The target is dihydrofolate reductase from Saprospiraceae: MTISCIVAMNDGGCIGLNNALPWHLPADLMFFKKHTMGHHLLMGRKCFDSIGRALPGRTNIIVTRNPEFAISDCLIVGSIGEGILRARERGEQELFIIGGGQIYNQSKALWNKLYLTLVGNHGPCDTYFPELSLDRWTLDSREDREPDGKNPLPHSFRIYSKKTAHPG

The starting binder is a 116-residue nanobody: QLQLVESGGGLVQAGGSLRLSCTASGSTVIMGWFRQGPGKEREFVAYIIVENGNTYYADSVKGRFTISRDNAKNTLYLQMNSLKSEDTAVYYCAAVKFRSSPDYVWGKGTRVTVSS

This is the structural model for those sequences.
Amino acid sequence: MTISCIVAMNDGGCIGLNNALPWHLPADLMFFKKHTMGHHLLMGRKCFDSIGRALPGRTNIIVTRNPEFAISDCLIVGSIGEGILRARERGEQELFIIGGGQIYNQSKALWNKLYLTLVGNHGPCDTYFPELSLDRWTLDSREDREPDGKNPLPHSFRIYSKKTAHPG
Amino acid sequence: QLQLVESGGGLVQAGGSLRLSCTASGSTVIMGWFRQGPGKEREFVAYIIVENGNTYYADSVKGRFTISRDNAKNTLYLQMNSLKSEDTAVYYCAAVKFRSSPDYVWGKGTRVTVSS
């Protein structure tokens, strides 16, 4: 099973402000939907609350230690490892880790693939993507986009695969 | 269903000002303004992210237009100053109900005509 991270961030690594995205980019939401549709999504409770609903057409796995947390149509797990196991047992081929910052930081050693949207934006931020050296990753595709009538910020869609271990 | 009610459009002379308003019937995560000029496609003007207050402007309106929101009234404003004939358009209030949605919910539009 492939474990994929999918994230949008600015040049400074910003992924959030006050439990919300710092921008709205419909093209990024379409990219997210395109790649995640039909798959298992693994997220923290704060990320789920920020989205505001279970994402349709995908199996939503929410990581929380709160035993009283329950949402219909969602799988609730106590850890990232439990969430990965639940997806594997259900026959998932590609699990998407969708955030937030704590979940990214705790899971980054497990990622095989990275779907990265780089947003040409600067501004206030209180949540950051964890430090990740791309030296051990291969850029598989890149699509640069200019602002348009619905997307006011320049952005770049990039897909990386983790390199196999090599001597030197 | 989320509904958006716009007001404040009208006729104004170049160099003048107008304030557009938009009231939403329910919760939103993004609110903004788009416009469609004669023979043109609908284009982005400005939006505000409700929870964190971040604002974004098209280059053509920066420094002249100000987007703001009254959280208590669930009302979006567009203060338009130093109006130009190029600003003549139907202005649409737009909102997003969920962060996961790429689609805007649209108002019916309010016409702004800038005479020379």
């Amino acid at each position: 099973m492939t474990i994929s991270c999918i994230v949008a961030m600015n040049d400074g690594g910003c992924i959030g402000l006050n439990n919300a995205l710092p921008w709205h980019l419909p093209a990024d939401l379409m990219f997210f939907k395109k790649h995640t549709m039909g798959h298992h999504l693994l997220m923290g409770r704060k990320c789920f609350d920020s989205i505001g609903r279970a994402l349709p057409g995908r199996t939503n796995i929410i990581v929380t230690r709160n035993p009283e947390f329950a949402i219909s149509d969602c799988l609730i797990v106590g850890s990232i490892g439990e969430g990965i196991l639940r997806a594997r047992e259900r026959g998932e081929q590609e699990l998407f880790i969708i955030g937030g910052g704590q979940i990214y930081n705790q899971s980054k050693a497990l990622w095989n693939k990275l779907y990265l949207t780089l947003v040409g934006n600067h501004g206030p931020c209180d949540t950051y993507f964890p430090e990740l050296s791309l030296d051990r990753w291969t850029l598989d595709s890149r699509e640069d986009r200019e602002p348009d009538g619905k997307n006011p910020l320049p952005h770049s869609f990039r897909i990386y695969s983790k390199k196999t271990a090599h001597p030197g | 269903q989320l509904q958006l009610v716009e007001s404040g459009g009208g006729l104004v002379q170049a160099g003048g000002s107008l304030r557009l308003s938009c009231t939403a019937s329910g919760s939103t995560v993004i609110m903004g303004w788009f416009r469609q000029g004669p023979g043109k496609e609908r284009e982005f003007v400005a939006y505000i992210i409700v929870e964190n207050g971040n604002t974004y402007y098209a280059d053509s309106v920066k420094g002249r237009f100000t987007i703001s929101r009254d959280n208590a009234k669930n009302t979006l404003y567009l203060q338009m100053n130093s109006l130009k004939s190029e600003d003549t358009a139907v202005y649409y209030c737009a909102a997003v109900k969920f962060r996961s949605s790429p689609d805007y919910v649209w108002g019916k539009g309010t016409r702004v005509t800038v005479s020379s």

The site is mostly loops. The target's Leu17 to His24 stretch runs through the interface, with Ser50 and Arg53, the helical Pro26, Leu29 and Met30, and a loop around Pro152 also meeting the binder. Numbering is sequential along each chain and follows no antibody scheme.

All structures and binding effects here are computed, not measured. Each step is compared with the parent sequence, meaning the best design up to that point.

## Step 1: Ile30 and Phe98

If the binder takes Ile30 to Pro and Phe98 to Tyr, its complex is predicted to form far less readily. In the parent sequence, Ile30 rests on the target's His24 and Phe98 on its Arg53. The variant cannot be placed reliably, so contacts cannot separate the replacements. Neither is kept.

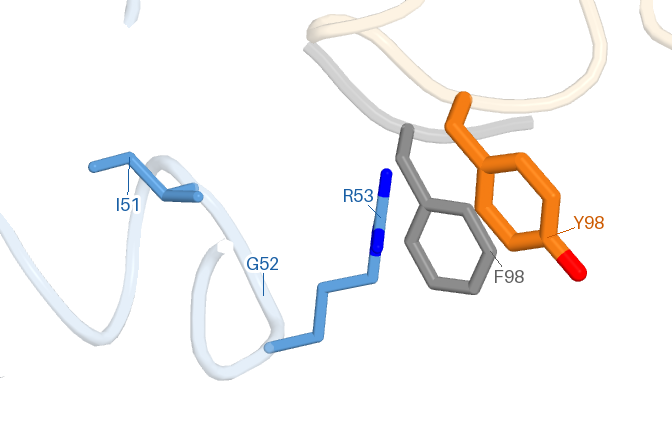
Phe98 to Tyr near target Ile51, Gly52 and Arg53, with the old side chain gray, the new orange and the target blue. These views use one predicted model apiece and draw its polar contacts as dashes; some don't hold up in repeat predictions, and the text doesn't count them.

## Step 2: Ser101

The binding prediction for Ser101 to Asp is a gain. Serine only grazes the target's His24 and Leu29, whereas aspartate forms a salt bridge with its Arg53. Pairing those charges may steady the whole binder loop, since Phe98 and Arg99 also pick up contacts along target Ser50 to Gly52. Asp101 joins the parent sequence.

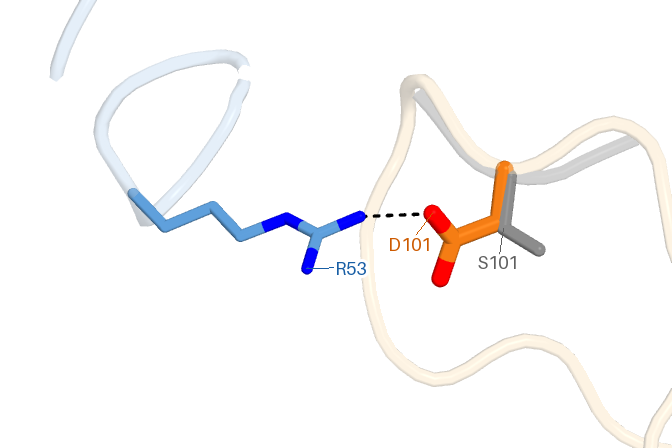
Ser101 to Asp beside target Arg53.

## Step 3: Tyr56

Here the binder carries Tyr56 to Phe and roughly matches the parent sequence in modelled binding. Removing the hydroxyl costs hydrogen bonds to the target's Pro22 backbone and Asn121, but the ring still lies against Pro22, Trp23 and Leu153. Packing appears to be what counts. Tyr56 stays.

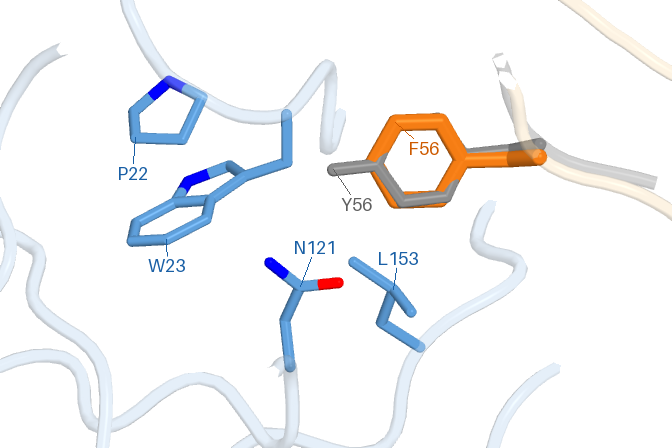
Tyr56 to Phe among target Pro22, Trp23, Asn121 and Leu153.

## Step 4: Tyr104

Assessed against the target, the Tyr104 to Asp variant is expected to bind far more weakly. Tyrosine leans on the target's His24, and a short, charged aspartate probably cannot replace that broad ring surface. No dependable structure emerges to confirm this, and Tyr104 remains.

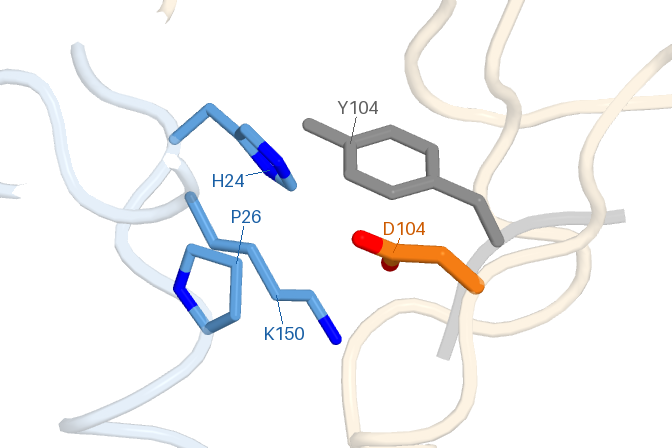
Tyr104 to Asp near target His24, Pro26 and Lys150.

## Step 5: Phe98

It seems from the prediction that the Phe98 to Asn variant binds far more weakly. Phenylalanine covers the target's Gly52 and Arg53, where glycine's lack of a side chain lets a flat ring approach the backbone. Small, polar asparagine likely loses that fit, although its placement is uncertain. The replacement is dropped.

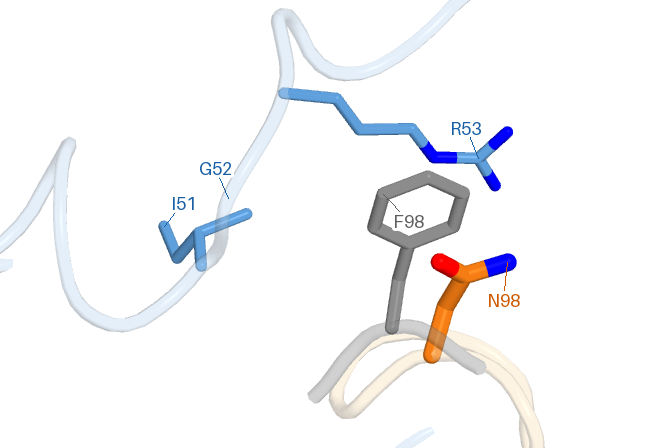
Phe98 to Asn near target Ile51, Gly52 and Arg53.

## Step 6: Tyr56 and Tyr104

With Tyr56 to Ile and Tyr104 to Leu, the complex is expected to form less readily. Ile56 touches the target's Pro152 and Leu153 but gives up Pro22, Trp23 and Asn121, while Leu104 finds no lasting partner in place of target His24. Branched side chains may be poor substitutes for these rings, though the loss cannot be assigned to either alone. Both tyrosines stay.

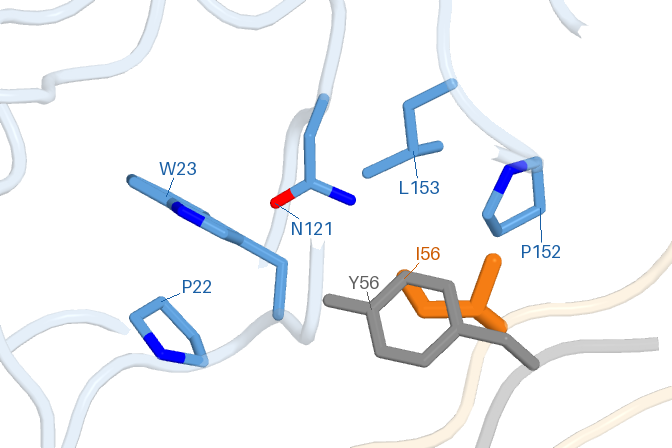
Tyr56 to Ile among target Pro22, Trp23, Asn121, Pro152 and Leu153.

## Step 7: Phe98

The computed call for Phe98 to Arg is a loss of binding. A ring lying on the target's Gly52 and Arg53 gives way to a positive charge close to that same arginine. Repulsion is a plausible cause, and the binder's Arg99 also lets go of target Leu21 and Ser50. Phe98 is retained.

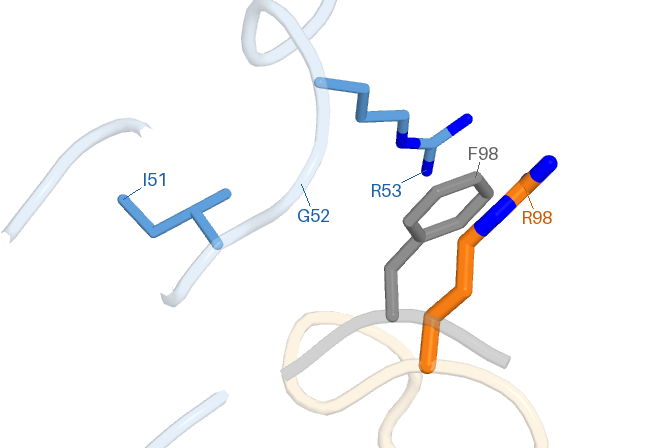
Phe98 to Arg near target Ile51, Gly52 and Arg53.

## Step 8: Ile49

This binder carries Ile49 to Ala and falls far short of the parent sequence in predicted binding. Isoleucine sits against the target's Pro22 and Trp23. Trimming it to a methyl group would presumably leave a gap over those rings, but the variant has no trustworthy bound arrangement to inspect. Ile49 stays.

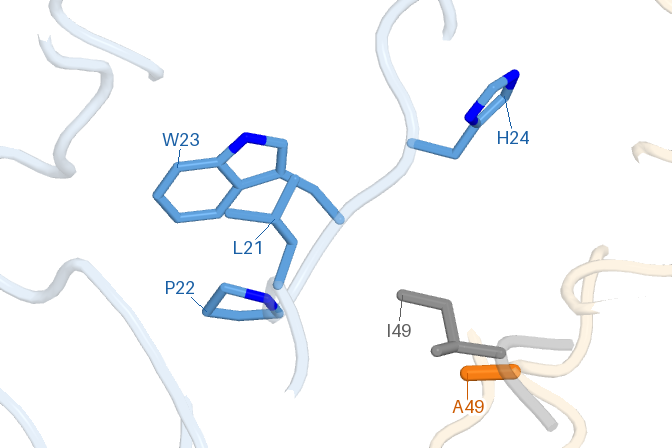
Ile49 to Ala beside target Leu21, Pro22, Trp23 and His24.

## Step 9: Asn52

When Asn52 to Val is assessed, modelled binding is about as strong as before. Valine cannot keep asparagine's hydrogen bonds to the target backbone at Leu17 and Leu21, yet it still touches Leu17. Those bonds may do little more than repay the cost of shedding water. The parent sequence keeps Asn52.

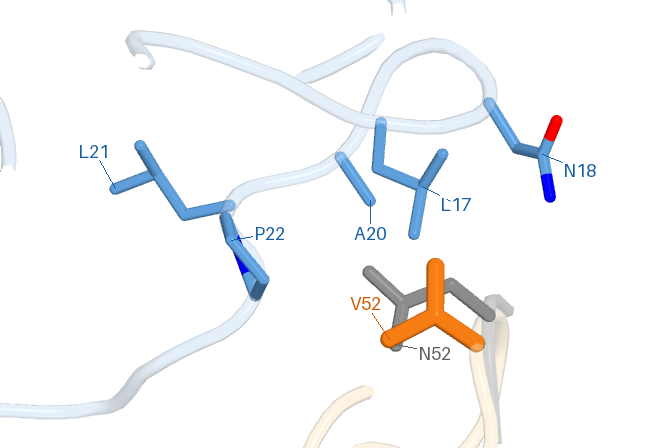
Asn52 to Val near target Leu17, Asn18 and Leu21.

## Step 10: Arg99

The Arg99 to Phe variant seems, by computation, to bind about as well as the parent sequence. Arginine contacts the target's Leu21 and Ile51 and hydrogen-bonds to Ser50; phenylalanine settles on Ala20 and Leu21 instead. New nonpolar contact may offset what is lost. The replacement is not carried forward.

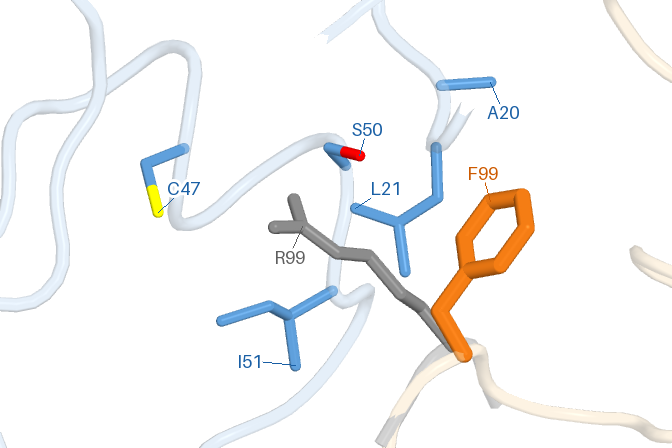
Arg99 to Phe among target Ala20, Leu21, Ser50 and Ile51.

## Step 11: Ile30 and Phe98

If the binder undergoes Ile30 to His and Phe98 to Leu, the complex is predicted to form much less readily. His30 still meets the target's His24, but Leu98 has no stable contact, and binder residues Glu51 and Asn52 lose hold of target Ala20 and Leu17. Losing the ring at 98 is a reasonable suspect, though His30 may contribute. Both replacements are discarded.

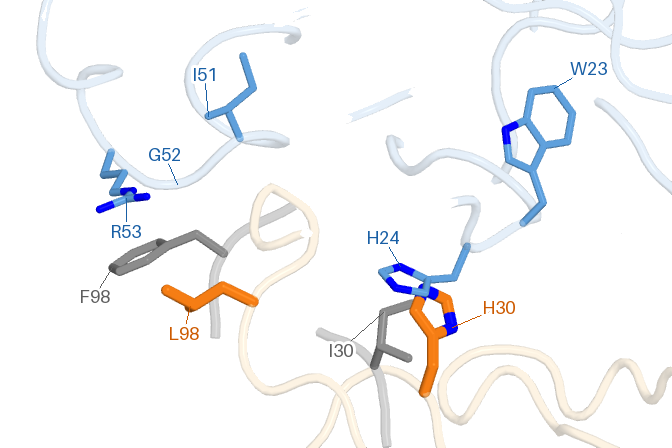
Phe98 to Leu and Ile30 to His with target Trp23, His24, Gly52 and Arg53.

## Step 12: Arg99 and Asp101

For Arg99 to Met with Asp101 to Met, the binding prediction is a large loss. Methionine cannot reproduce Asp101's salt bridge to target Arg53 and is a poor stand-in for Arg99's hydrogen bond to target Ser50. That reasoning rests on chemistry alone, as the modelled complex is unreliable. The parent sequence stands.

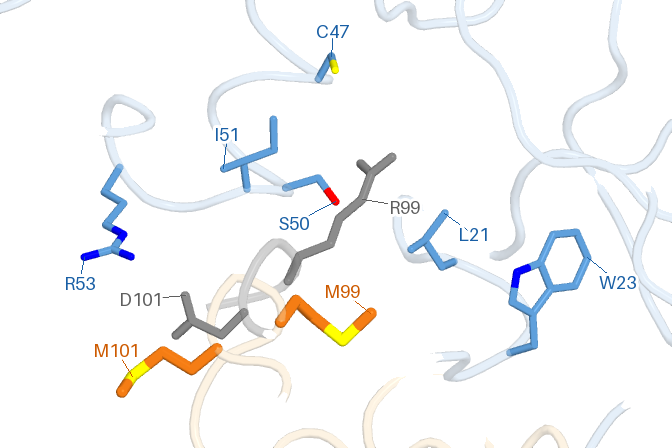
Arg99 to Met and Asp101 to Met near target Leu21, Ser50, Ile51 and Arg53.

## Step 13: Arg99

Carrying Arg99 to Gln, the binder far outperforms the parent sequence in predicted binding. Glutamine keeps a hydrogen bond to the target's Ser50, adds one to the Leu21 backbone, and trades contact with Ile51 for Ala20. The backbone of binder Glu51 also gains a hydrogen bond to target Asn18. A shorter, neutral amide that both donates and accepts hydrogen bonds may suit this partly nonpolar spot better than a charge. Gln99 is adopted.

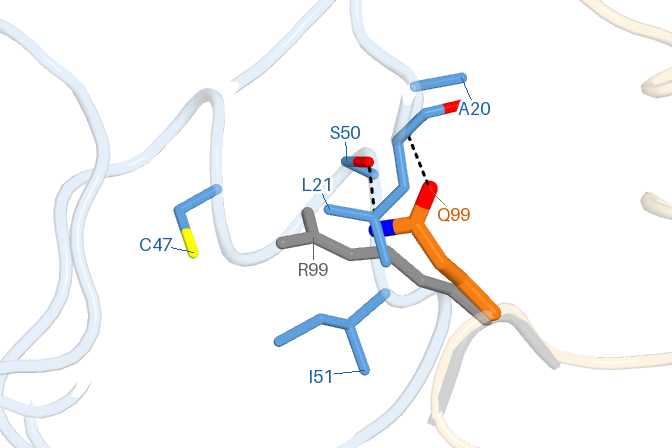
Arg99 to Gln among target Ala20, Leu21, Ser50 and Ile51.

## Step 14: Phe98

Assessed alone, Phe98 to Tyr is expected to bind about as strongly as the parent sequence. Either ring covers the target's Gly52 and Arg53, so the hydroxyl looks harmless. This points toward Pro30, with its restricted backbone, as the trouble in step 1, although the surrounding sequence has since changed. Phe98 stays.

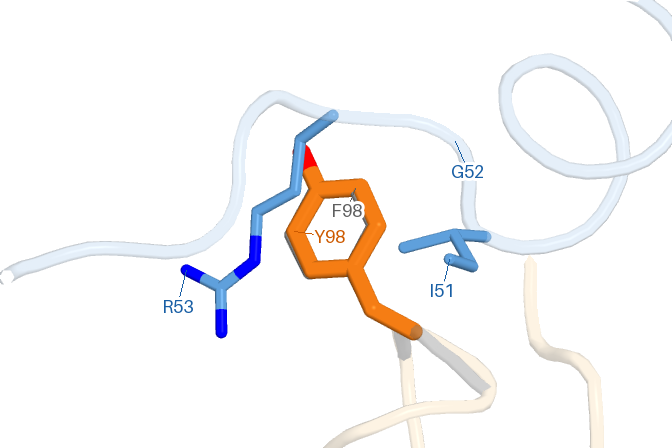
Phe98 to Tyr beside target Ile51, Gly52 and Arg53.

## Step 15: Tyr47 and Phe98

The variant with Tyr47 to Leu and Phe98 to Gln appears in the model to bind far more weakly. Leu47 keeps target Pro152 but loses tyrosine's packing and backbone hydrogen bond at target His24. Gln98 hydrogen-bonds to target Arg53 in place of the ring contact. Either missing ring could be responsible, and neither replacement is kept.

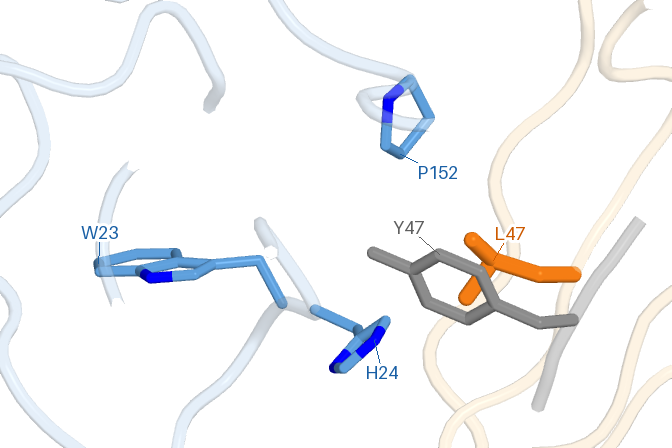
Tyr47 to Leu near target Trp23, His24 and Pro152.

## Step 16: Asn54

After Asn54 to Trp, the complex is expected to form far less readily. Asparagine hydrogen-bonds to the target's Pro22 backbone, while tryptophan lies against Gly123 and Pro124 instead. The bulky ring apparently cannot make up for that small polar anchor, even with binder Tyr56 regaining its hydrogen bond to target Asn121. Asn54 remains.

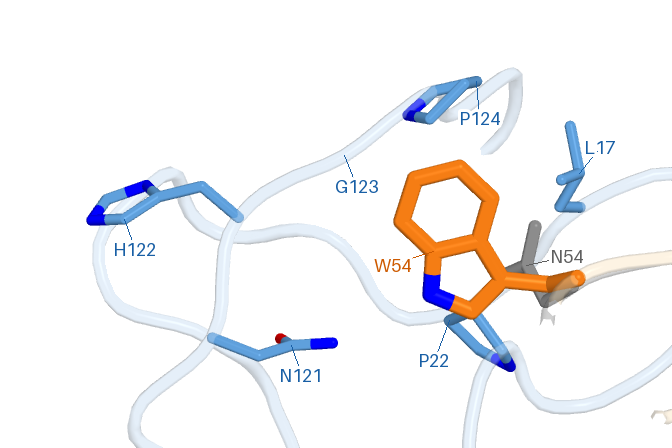
Asn54 to Trp near target Pro22, Asn121, Gly123 and Pro124.

## Step 17: Ser100

The computed binding call for Ser100 to Lys is essentially no change. Serine only brushes the target, whereas lysine reaches its Phe32 and Ile51. The added packing may be cancelled by placing a charge among nonpolar residues, or by binder Gln99 losing its hydrogen bond to target Ser50. Lysine is not adopted.

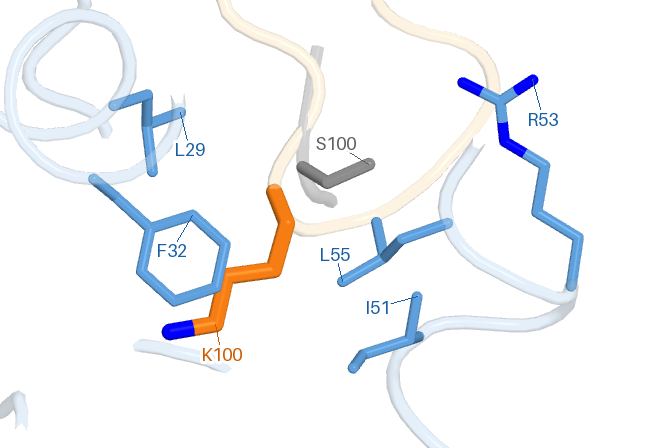
Ser100 to Lys among target Leu29, Phe32, Ile51, Arg53 and Leu55.

## Step 18: Ile30 and Ser100

Here the binder carries Ile30 to Val and Ser100 to Tyr, and it outperforms the parent sequence in modelled binding. Val30 preserves the contact with target His24. Tyr100 fills space that serine hardly uses, against the target's Leu21, Leu29, Phe32 and Ile51. An aromatic ring in this hydrophobic pocket is an appealing explanation, but neither replacement is tested alone. Both are kept.

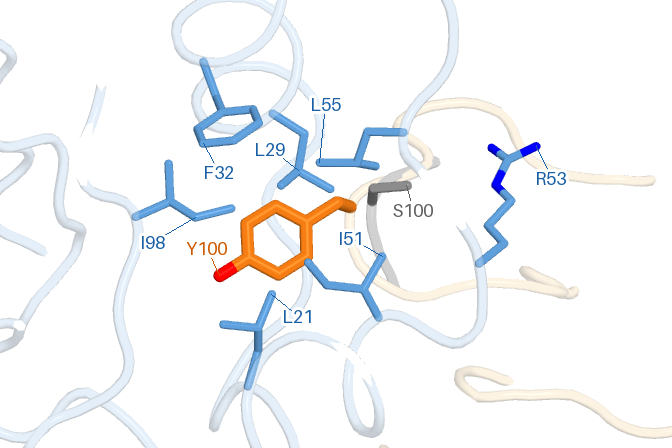
Ser100 to Tyr among target Leu21, Leu29, Phe32 and Ile51.

## What this target wants

The best design of the series combines Val30, Gln99, Tyr100 and Asp101 and is predicted to bind far better than the start, with a confidently modelled interface.

Its sequence is: QLQLVESGGGLVQAGGSLRLSCTASGSTVVMGWFRQGPGKEREFVAYIIVENGNTYYADSVKGRFTISRDNAKNTLYLQMNSLKSEDTAVYYCAAVKFQYDPDYVWGKGTRVTVSS

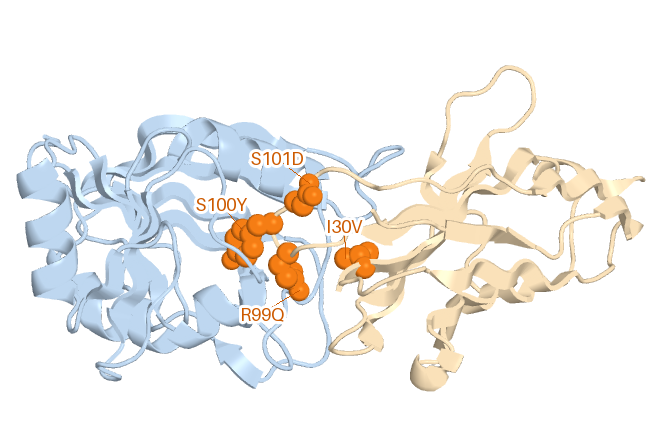
The whole final complex, with the target pale blue, the binder pale orange and side chains that differ from the start as orange spheres.

The predictions favor a binder that surrounds the target's Pro22, Trp23 and His24 with rings and nonpolar bulk. Single replacements support Ile49 and Tyr104, while the case for Tyr47 and an aromatic residue at 56 leans on paired ones. Beside them, a compact Asn54 that bonds to the target backbone is preferred to tryptophan.

Around the target's Arg53, they favor Phe or Tyr at binder position 98 and a negative Asp101. Neutral glutamine is the best residue tried at 99, though only its contact with target Ala20 persists in the final model, leaving the role of its hydrogen bonds uncertain. Tyr100 against the hydrophobic pocket is favored in combination with Val30. Position 52 tolerates valine, and the Tyr56 hydroxyl looks optional.

The predictions argue against losing the ring at 98, placing a positive charge there, shrinking Ile49 to alanine or putting aspartate at 104. More tentatively, they also disfavor proline at 30 and giving up the Asp101 salt bridge.